The target is a pyridoxamine 5'-phosphate oxidase family protein from Bacillaceae.

Target sequence: MATKSLSSLNETQFRLLQKECYVIVNTVDPVEHTPYVNAISWVYAPDVETIVFAVDSRSKAVANIESNENISITLIEDETTSVINGKAQIVQERMDSVPIKLSMIKVQISEIRDAMFYGAKISQPPQYEKTYDAQAAARLDKQVMNALKKN

Starting minibinder sequence: MKITKTDQEIIKVDAEKAIRYGALDDLDLFIQGERFDVDLDVDPDASIEEQADKVVEIVKKQNQ

Folding the sequences together gives this model.
Amino acid sequence: MATKSLSSLNETQFRLLQKECYVIVNTVDPVEHTPYVNAISWVYAPDVETIVFAVDSRSKAVANIESNENISITLIEDETTSVINGKAQIVQERMDSVPIKLSMIKVQISEIRDAMFYGAKISQPPQYEKTYDAQAAARLDKQVMNALKKN
Amino acid sequence: MKITKTDQEIIKVDAEKAIRYGALDDLDLFIQGERFDVDLDVDPDASIEEQADKVVEIVKKQNQ
């Protein structure tokens, strides 16, 4: 059975992307044409066709986006793995009102694809924990997520 | 202004990120509504944590 390609987040995906969420981002190296992969958590969906995320401004991902707008975001959900393809734009090179050097990236979703291998489902989506001072992490996360939500 | 312990931890996060990217000269901190340009005199042979701790000390002194 062929997986139908969609250009809008479904209800479950949209709900997951209303708060900090572990996702994998792929950008394309413009010289090597190889994927450059990052795991991030500061991600938000302002509507069902758009994702915004924060990434370190010093990351090669930012330079890759400047040269090649094609991006994919992998969301590991309950029961399945979804790949969200889109066109990325740097909307803030240095996010104002956040304390560290982050860029804000806006993604216009072009395609969402079920990428789960046949005969299996995700039974336990990934979890993560912060490894530095808990109060500092909570404050930083709040500042970044608020900045993403302001548009 | 008085840089709090929480501020210091956040400064350390950005410093460690910059060091890992080989871009310690590319700090752009925004703490308590102020931007900081840091004149960095850190030992590049020290560990990442030691260099980041030095950055925190420099920022603290600049705001005494």
């Amino acid at each position: 059975m062929a997986t139908k390609s969609l250009s809008s987040l479904n209800e479950t995906q949209f709900r997951l992307l209303q708060k900090e969420c572990y996702v994998i981002v792929n950008t394309v190296d413009p010289v090597e044409h190889t994927p450059y992969v990052n795991a991030i958590s500061w991600v938000y969906a302002p509507d069902v066709e758009t994702i915004v995320f924060a990434v370190d401004s010093r990351s090669k991902a930012v330079a890759n986006i400047e040269s090649n707008e094609n991006i994919s975001i992998t969301l590991i959900e309950d029961e399945t793995t979804s790949v969200i393809n889109g066109k990325a734009q740097i909307v803030q090179e240095r996010m104002d009102s956040v304390p560290i050097k982050l860029s804000m990236i806006k993604v216009q979703i072009s395609e969402i694809r079920d990428a789960m291998f046949y005969g299996a489902k995700i039974s336990q989506p990934p979890q993560y924990e912060k490894t530095y001072d808990a109060q500092a992490a909570a404050r930083l996360d709040k500042q970044v997520m608020n900045a993403l939500k302001k548009n | 202004m008085k840089i709090t312990k929480t501020d210091q931890e956040i400064i350390k996060v950005d410093a460690e990120k910059a060091i890992r990217y080989g871009a310690l000269d590319d700090l752009d901190l925004f703490i308590q509504g102020e931007r900081f340009d840091v004149d960095l005199d850190v030992d590049p042979d020290a560990s990442i944590e030691e260099q980041a701790d030095k950055v925190v000390e420099i920022v603290k002194k600049q705001n005494q």

Every structure here, and every judgment that binding rises, falls or holds, is computed rather than measured.

## Variant 1

If you make Thr6Val + Asp7Glu + Asp14Gly + Leu29Phe in the starting binder, predicted binding drops sharply. Originally, the binder's first helix sets Thr6 against target Ala136 and Arg139, with salt bridges from Asp7 to target Arg139 and Asp14 to target Arg58. Leu29, on its first strand, only grazes the target. The variant cannot be placed reliably, and no single mutation can be blamed. The starting design remains the incumbent.

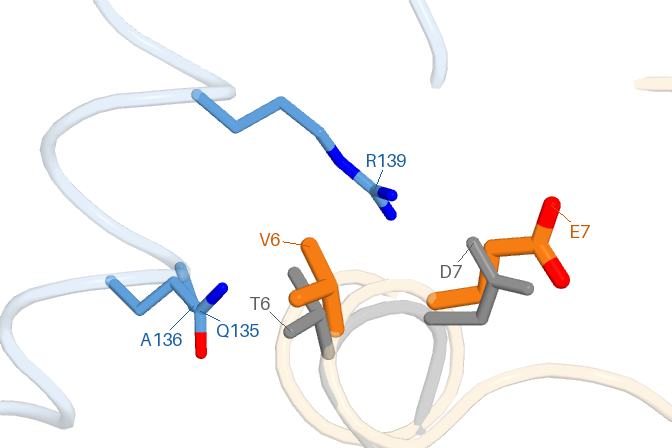
Thr6Val + Asp7Glu laid onto the earlier pose near target Gln135, Ala136 and Arg139, with old side chains gray, new ones orange and target residues blue. These views use one predicted model apiece and draw its polar contacts as dashes; the text follows the consensus of the predictions, so the two can differ.

## Variant 2

The Ala23Ser variant is expected to bind about as well as the incumbent. This binder loop position gives up its packing against target Arg58, and binder Asp26 stops resting on target Lys101. Neither loss appears costly, but the serine is not kept.

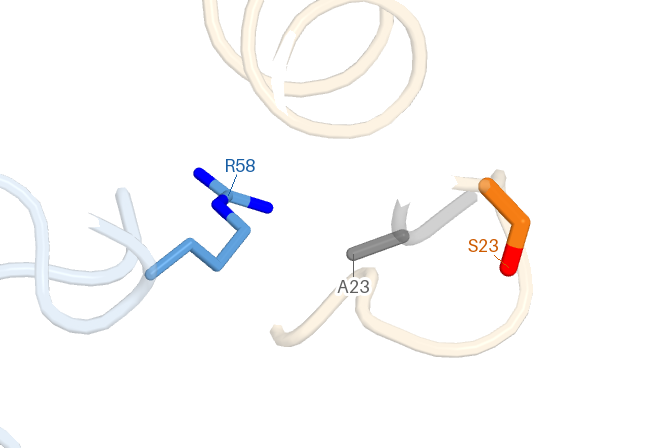
Ala23Ser beside target Arg58.

## Variant 3

The predicted affinity with Leu29Pro trails the incumbent's. Leucine brushes target Arg94 and Pro99, whereas proline brushes only the latter, and neighboring binder Asp28 loses its packing on target Lys101. Proline restricts the backbone and lacks an amide hydrogen, so it probably distorts the strand. Leucine stays.

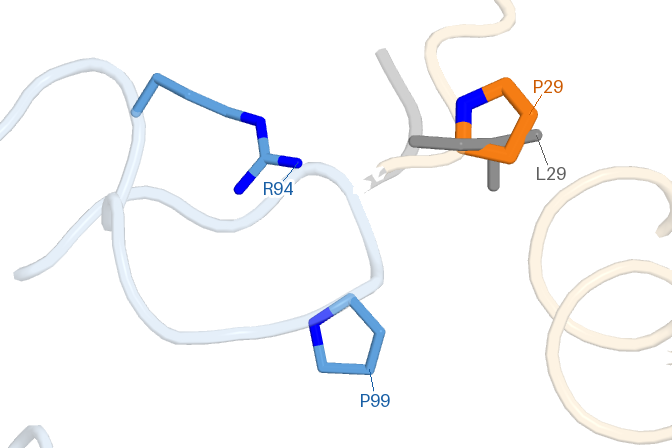
Leu29Pro near target Arg94 and Pro99.

## Variant 4

For Lys17Met + Tyr21Asn + Leu29Phe + Phe30Ile, the computed effect on binding is favorable, and this becomes the incumbent. In the binder's helix, Met17 trades lysine's salt bridge with target Asp56 for packing against it, retains target Ile100 and reaches Leu102 as well. Binder Asn21 hydrogen-bonds to that same aspartate while keeping tyrosine's contacts with target Arg58 and Ser59. The carboxylate thus still has a polar partner, and its nonpolar neighbors get a greasier one.

On the binder's strand, Phe29 remains peripheral. Ile30 shifts the packing from target Ser97 to Arg94 and Asp96, preserving the main-chain hydrogen bond to target Pro99. The gain belongs to the set as a whole.

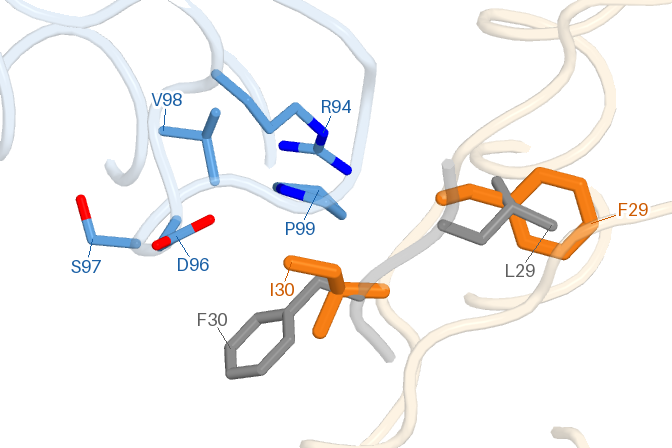
Phe30Ile + Leu29Phe along target Arg94, Asp96, Ser97 and Pro99.

## Variant 5

There is reason to expect that Thr6Val leaves binding about where it is. Valine, similar in shape to threonine, keeps the contacts with target Ala136 and Arg139 and adds Gln135. The hydroxyl seems dispensable here, but replacing it buys nothing, so threonine stays.

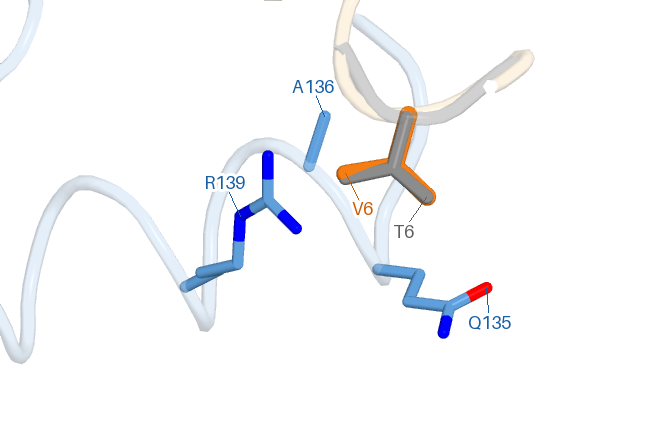
Thr6Val against target Gln135, Ala136 and Arg139.

## Variant 6

Here is the prediction for Glu9Met + Val13Leu + Asp14Met + Ala18Trp: binding is far down. In the incumbent's helix, Glu9 lies against target Asp133 and Ala136, Val13 against target Tyr132, and both Asp14 and Ala18 meet target Arg58. Bulkier nonpolar groups may fit this partly charged surface poorly, though there is no trustworthy pose to check. None is kept.

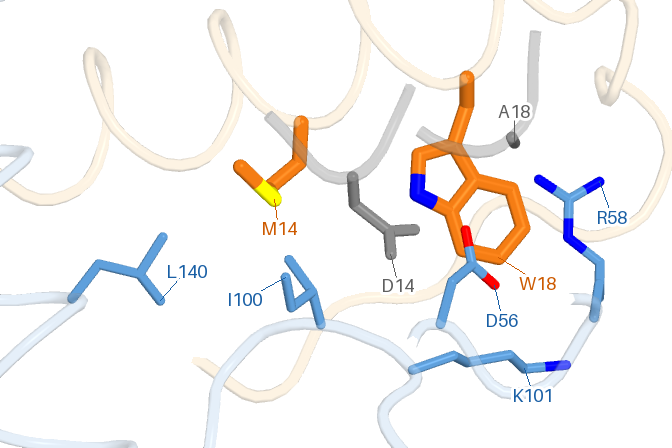
Asp14Met + Ala18Trp with target Asp56, Arg58, Ile100 and Lys101.

## Variant 7

Make Leu27Pro, and modelled binding goes down. Either residue, on the binder's first strand, only skims target Arg58. Next door, however, binder Asp26 loses its backbone hydrogen bond to that arginine and its packing on target Lys101. Again proline seems to act through the backbone, and it is dropped.

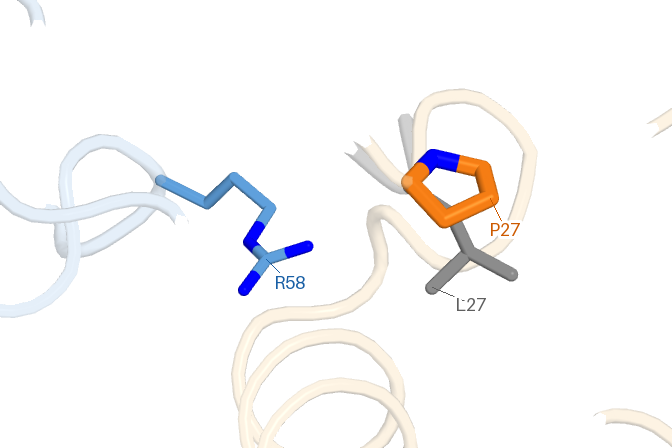
Leu27Pro near target Arg58.

## Variant 8

The Val13Arg + Asn21His + Asp26Tyr + Arg35Ser variant is expected to bind far more weakly than the incumbent. It puts a long cation where valine meets target Tyr132, and replaces the binder's polar partners for target Asp56, Lys101 and Asp96. No dependable binding mode emerges, so the cause stays unresolved and the incumbent stands.

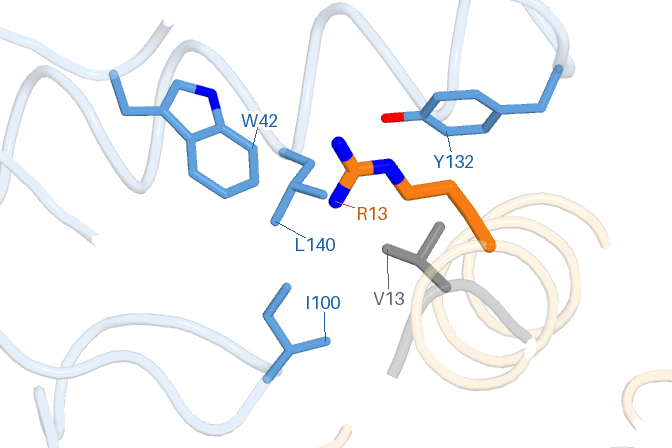
Val13Arg with target Trp42, Ile100, Tyr132 and Leu140.

## Variant 9

The computed affinity with Asp26His roughly equals the incumbent's. Aspartate in this binder loop forms a salt bridge to target Lys101 and a backbone hydrogen bond to target Arg58; histidine hardly reaches either. Binder Ile10 picks up target Ala136 and Leu140, which may compensate, or the salt bridge may simply be worth little. Aspartate is retained.

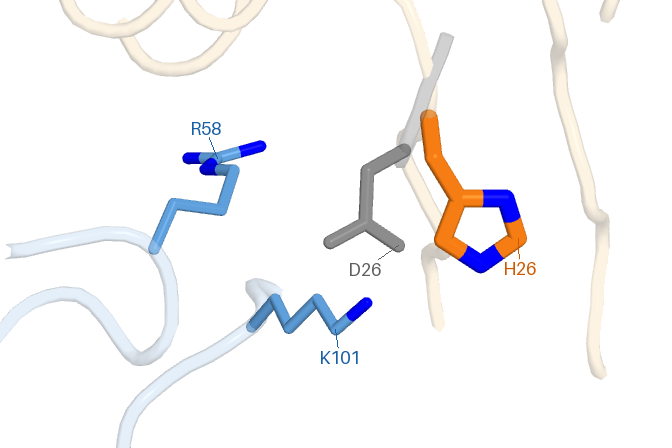
Asp26His with target Arg58 and Lys101.

## Variant 10

For Ile30Met, the predicted effect on binding is essentially nil. Packing moves from target Arg94 and Asp96 to Pro99, and the main-chain hydrogen bond to that proline survives. Elsewhere binder Ile10 gains target Leu140, while binder Asp7 loses its salt bridge to target Arg139. These exchanges apparently balance, and isoleucine stays.

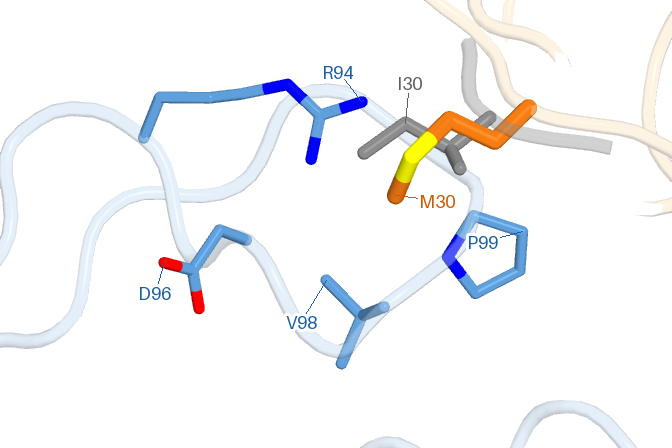
Ile30Met beside target Arg94, Asp96, Val98 and Pro99.

## Variant 11

We can expect Asp7Tyr + Asp26Ala + Leu27Phe + Ile30Leu to weaken binding greatly. The binder gives up the carboxylates that pair with target Arg139 and Lys101, while its strand side chains change shape. Each salt bridge has been lost separately at little cost, so the damage may be cumulative, but the modelled complex is too uncertain to say. The set is discarded.

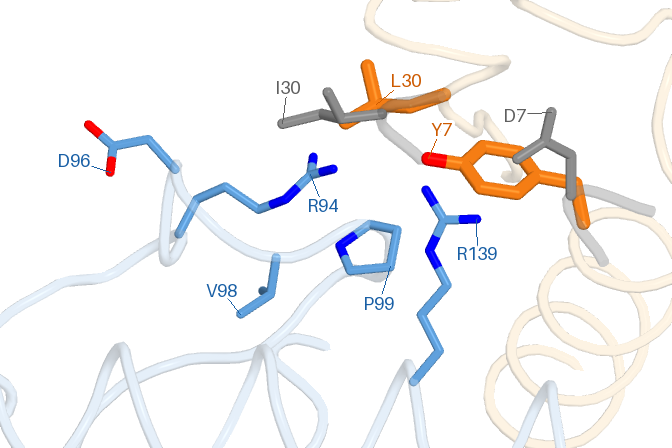
Ile30Leu + Asp7Tyr with target Arg94, Asp96, Pro99 and Arg139.

## Variant 12

The call for Phe29His is that predicted binding is down. Both rings make only glancing contact with target Arg94 and Pro99, and binder Ile10 even gains target Leu140, so the contacts do not explain the loss. Perhaps a nonpolar side chain supports the binder's strand better. Phenylalanine stays.

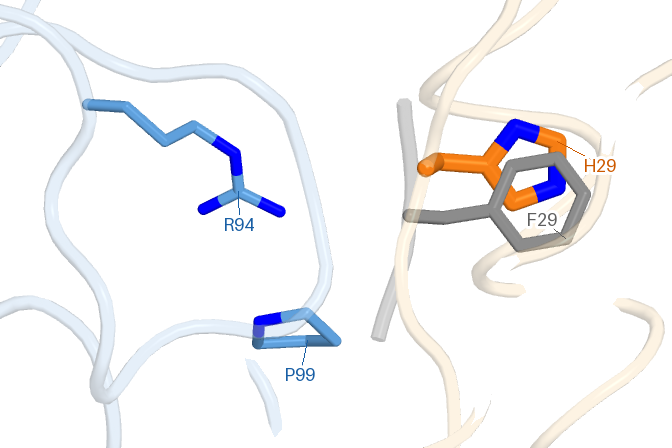
Phe29His near target Arg94 and Pro99.

## Variant 13

If you make Ala23Ser in the present incumbent, predicted binding goes up, and the mutation is carried forward. Alanine rests on target Arg58, while serine finds no consistent partner, so the contacts offer no explanation. The same mutation is neutral in the starting design, which suggests that its value depends on the surrounding sequence, possibly through the loop's conformation.

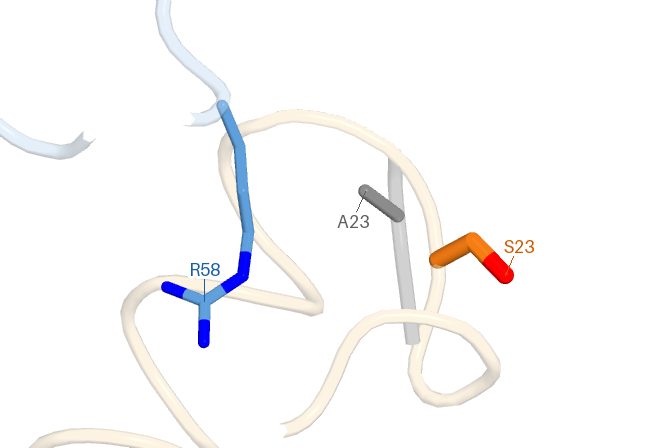
Ala23Ser next to target Arg58.

## Variant 14

The Ile10Trp + Asp28Tyr + Phe29Leu + Ile30Thr variant is predicted to bind far more weakly than the incumbent. Binder Trp10 extends beyond target Pro99 to Arg139, Leu140 and the backbone of Ala136, but binder Thr6 and Asp7 lose their hold on that arginine. On the binder's strand, Tyr28 forfeits the salt bridge to target Arg94, Leu29 has no lasting contact, and Thr30 loses the main-chain bond to target Pro99. Tryptophan's added contacts apparently cannot offset all this, and nothing is kept.

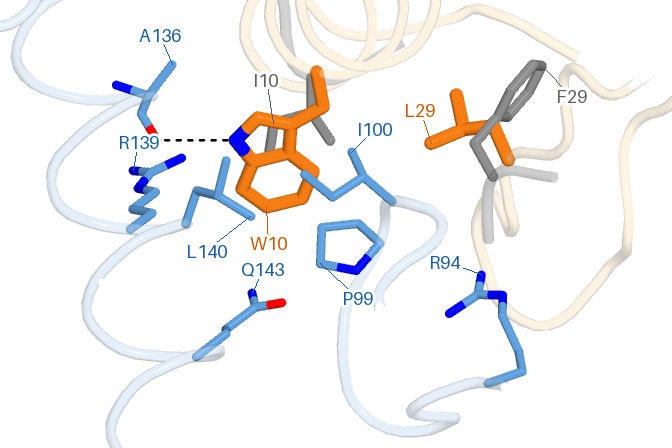
Ile10Trp + Phe29Leu with target Arg94, Pro99, Ala136, Arg139 and Leu140.

## Variant 15

The modelled affinity with Ile10Tyr + Ile30Val + Arg35Asn falls far short of the incumbent's. Binder Tyr10 reaches target Leu140 and hydrogen-bonds to target Gln143, yet binder Thr6 and Asp7 again release target Arg139. Binder Val30 lacks the main-chain bond to target Pro99, and Asn35, on the binder's second strand, removes a like charge near target Arg94 without rescuing the set. A large ring at position 10 may pry the partners apart, though no variant isolates it. The incumbent holds.

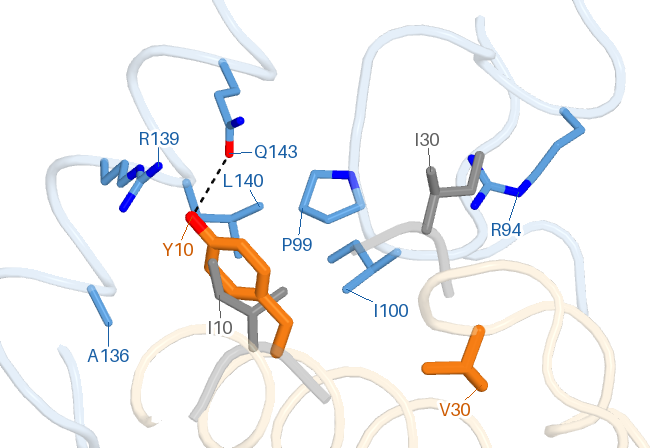
Ile10Tyr + Ile30Val with target Arg94, Pro99, Leu140 and Gln143.

## Variant 16

There is reason to expect that Val13Ala + Leu27Val + Ile30Ala makes binding much weaker. Binder Ala13 keeps target Tyr132 but loses Ile100, which binder Met17 also leaves. On the binder's strand, Val27 stays marginal, and Ala30 keeps its backbone bond to target Pro99 but no longer reaches Arg94. Trimming these side chains together probably leaves too little nonpolar packing, and the variant is set aside.

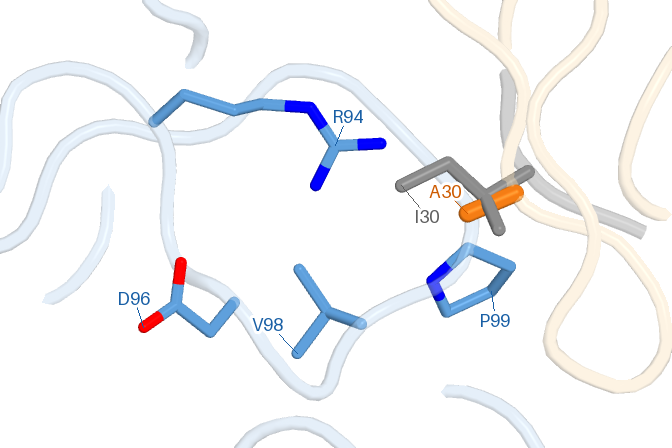
Ile30Ala beside target Arg94, Asp96, Val98 and Pro99.

## Variant 17

Here is the prediction for Asp14Gly + Val42Ile + Pro44Glu: binding is up, giving a new incumbent. Binder Gly14 surrenders the salt bridge to target Arg58 and the hydrogen bond to the backbone of target Lys101. Meanwhile binder Thr6 gains packing on target Gln135, and binder Ile10 on target Ala136 and Leu140, although binder Met17 and Asp26 shed some.

Removing the side chain may let the helix settle differently. Binder loop positions 42 and 44 have no persistent target contact before or after, but they could act through the fold, so glycine cannot take sole credit.

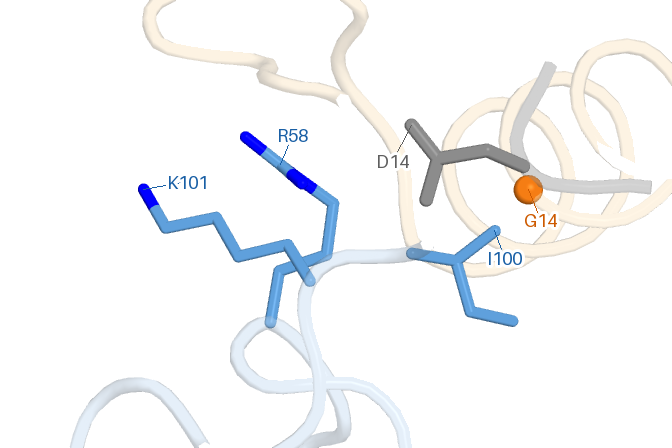
Asp14Gly with target Arg58, Ile100 and Lys101.

## Variant 18

Make Thr6Tyr + Asp26Lys + Ile30Val, and computed binding goes down. Binder Tyr6 adds target Asp133 to threonine's contacts, but binder Ile10 slips off target Ala136. Binder Lys26 reverses the charge facing target Lys101, losing that salt bridge and the backbone bond to target Arg58. Binder Val30 stays bonded to target Pro99 but leaves Arg94. Together the losses seem to outweigh the gain, and the set is dropped.

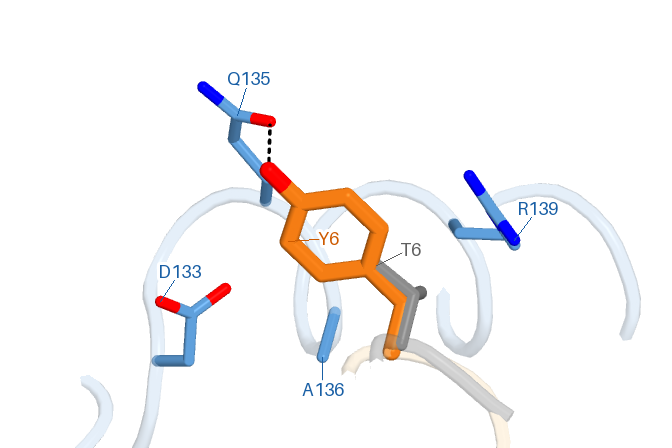
Thr6Tyr against target Asp133, Gln135, Ala136 and Arg139.

## Variant 19

The Thr6Gly + Ala18Glu + Asn21Arg + Asp28Asn variant is expected to bind far more weakly than the incumbent. New salt bridges join binder Glu18 to target Arg58 and binder Arg21 to target Asp56, but the glutamate also sits close to that aspartate's negative charge. Binder Gly6 loses threonine's packing, Asn28 reduces the salt bridge with target Arg94 to a hydrogen bond, and binder Asp26 loses its bridge to target Lys101. The new ion pairs apparently do not repay these costs, so the incumbent stands.

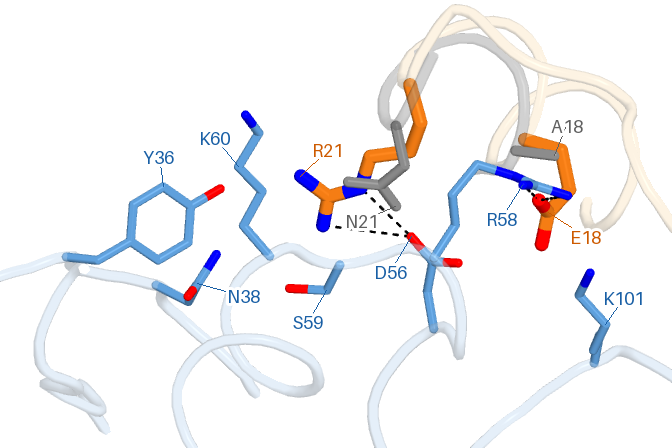
Asn21Arg + Ala18Glu with target Asp56, Arg58, Ser59 and Lys60.

## The final design

The best design is variant 17, which carries Asp14Gly + Lys17Met + Tyr21Asn + Ala23Ser + Leu29Phe + Phe30Ile + Val42Ile + Pro44Glu. It is predicted to bind far better than the start, with a confidently modelled interface.

Final sequence: MKITKTDQEIIKVGAEMAIRNGSLDDLDFIIQGERFDVDLDIDEDASIEEQADKVVEIVKKQNQ

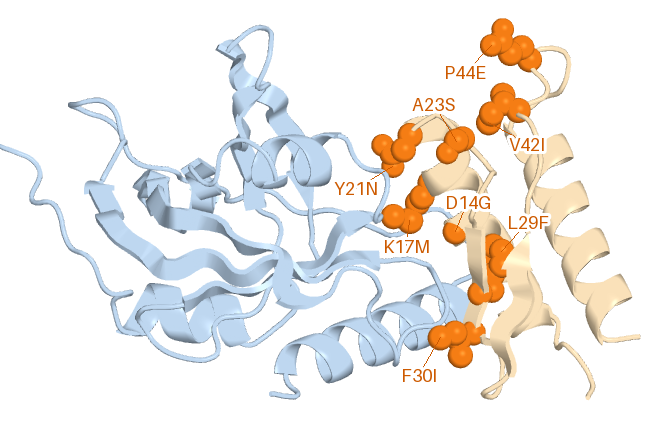
The final complex, with the target pale blue, the binder pale orange and side chains that differ from the start as orange spheres.

## What this target wants

Along the binder's helix, the predictions favor moderately sized side chains. Threonine or valine at position 6, with Asp7 and Glu9, meets the target around Ala136 and Arg139. Binder Ile10 spans target Pro99 and Leu140, and binder Val13 covers target Tyr132. Farther along, the binder's Gly14, Met17, Ala18 and Asn21 are favored in combination, the last three meeting target Asp56, Arg58 and Ser59 without any charge of their own.

In the binder's loop, Ser23 and the backbones of Asp25 and Asp26 hydrogen-bond to target Arg58. Binder Asp26 also pairs with target Lys101, though histidine is tolerated there. The favored binder strand has Asp28 facing target Arg94, a nonpolar Phe29 against target Ile100, and isoleucine or methionine at 30, its backbone bonded to target Pro99.

The predictions disfavor proline at binder positions 27 and 29, and histidine at 29. Less certainly, because the mutations come in groups, they disfavor large aromatics at 10, shrinking several nonpolar side chains together, and replacing several polar partners at once. Extra contacts or salt bridges do not reliably improve predicted binding, especially when they displace existing ones.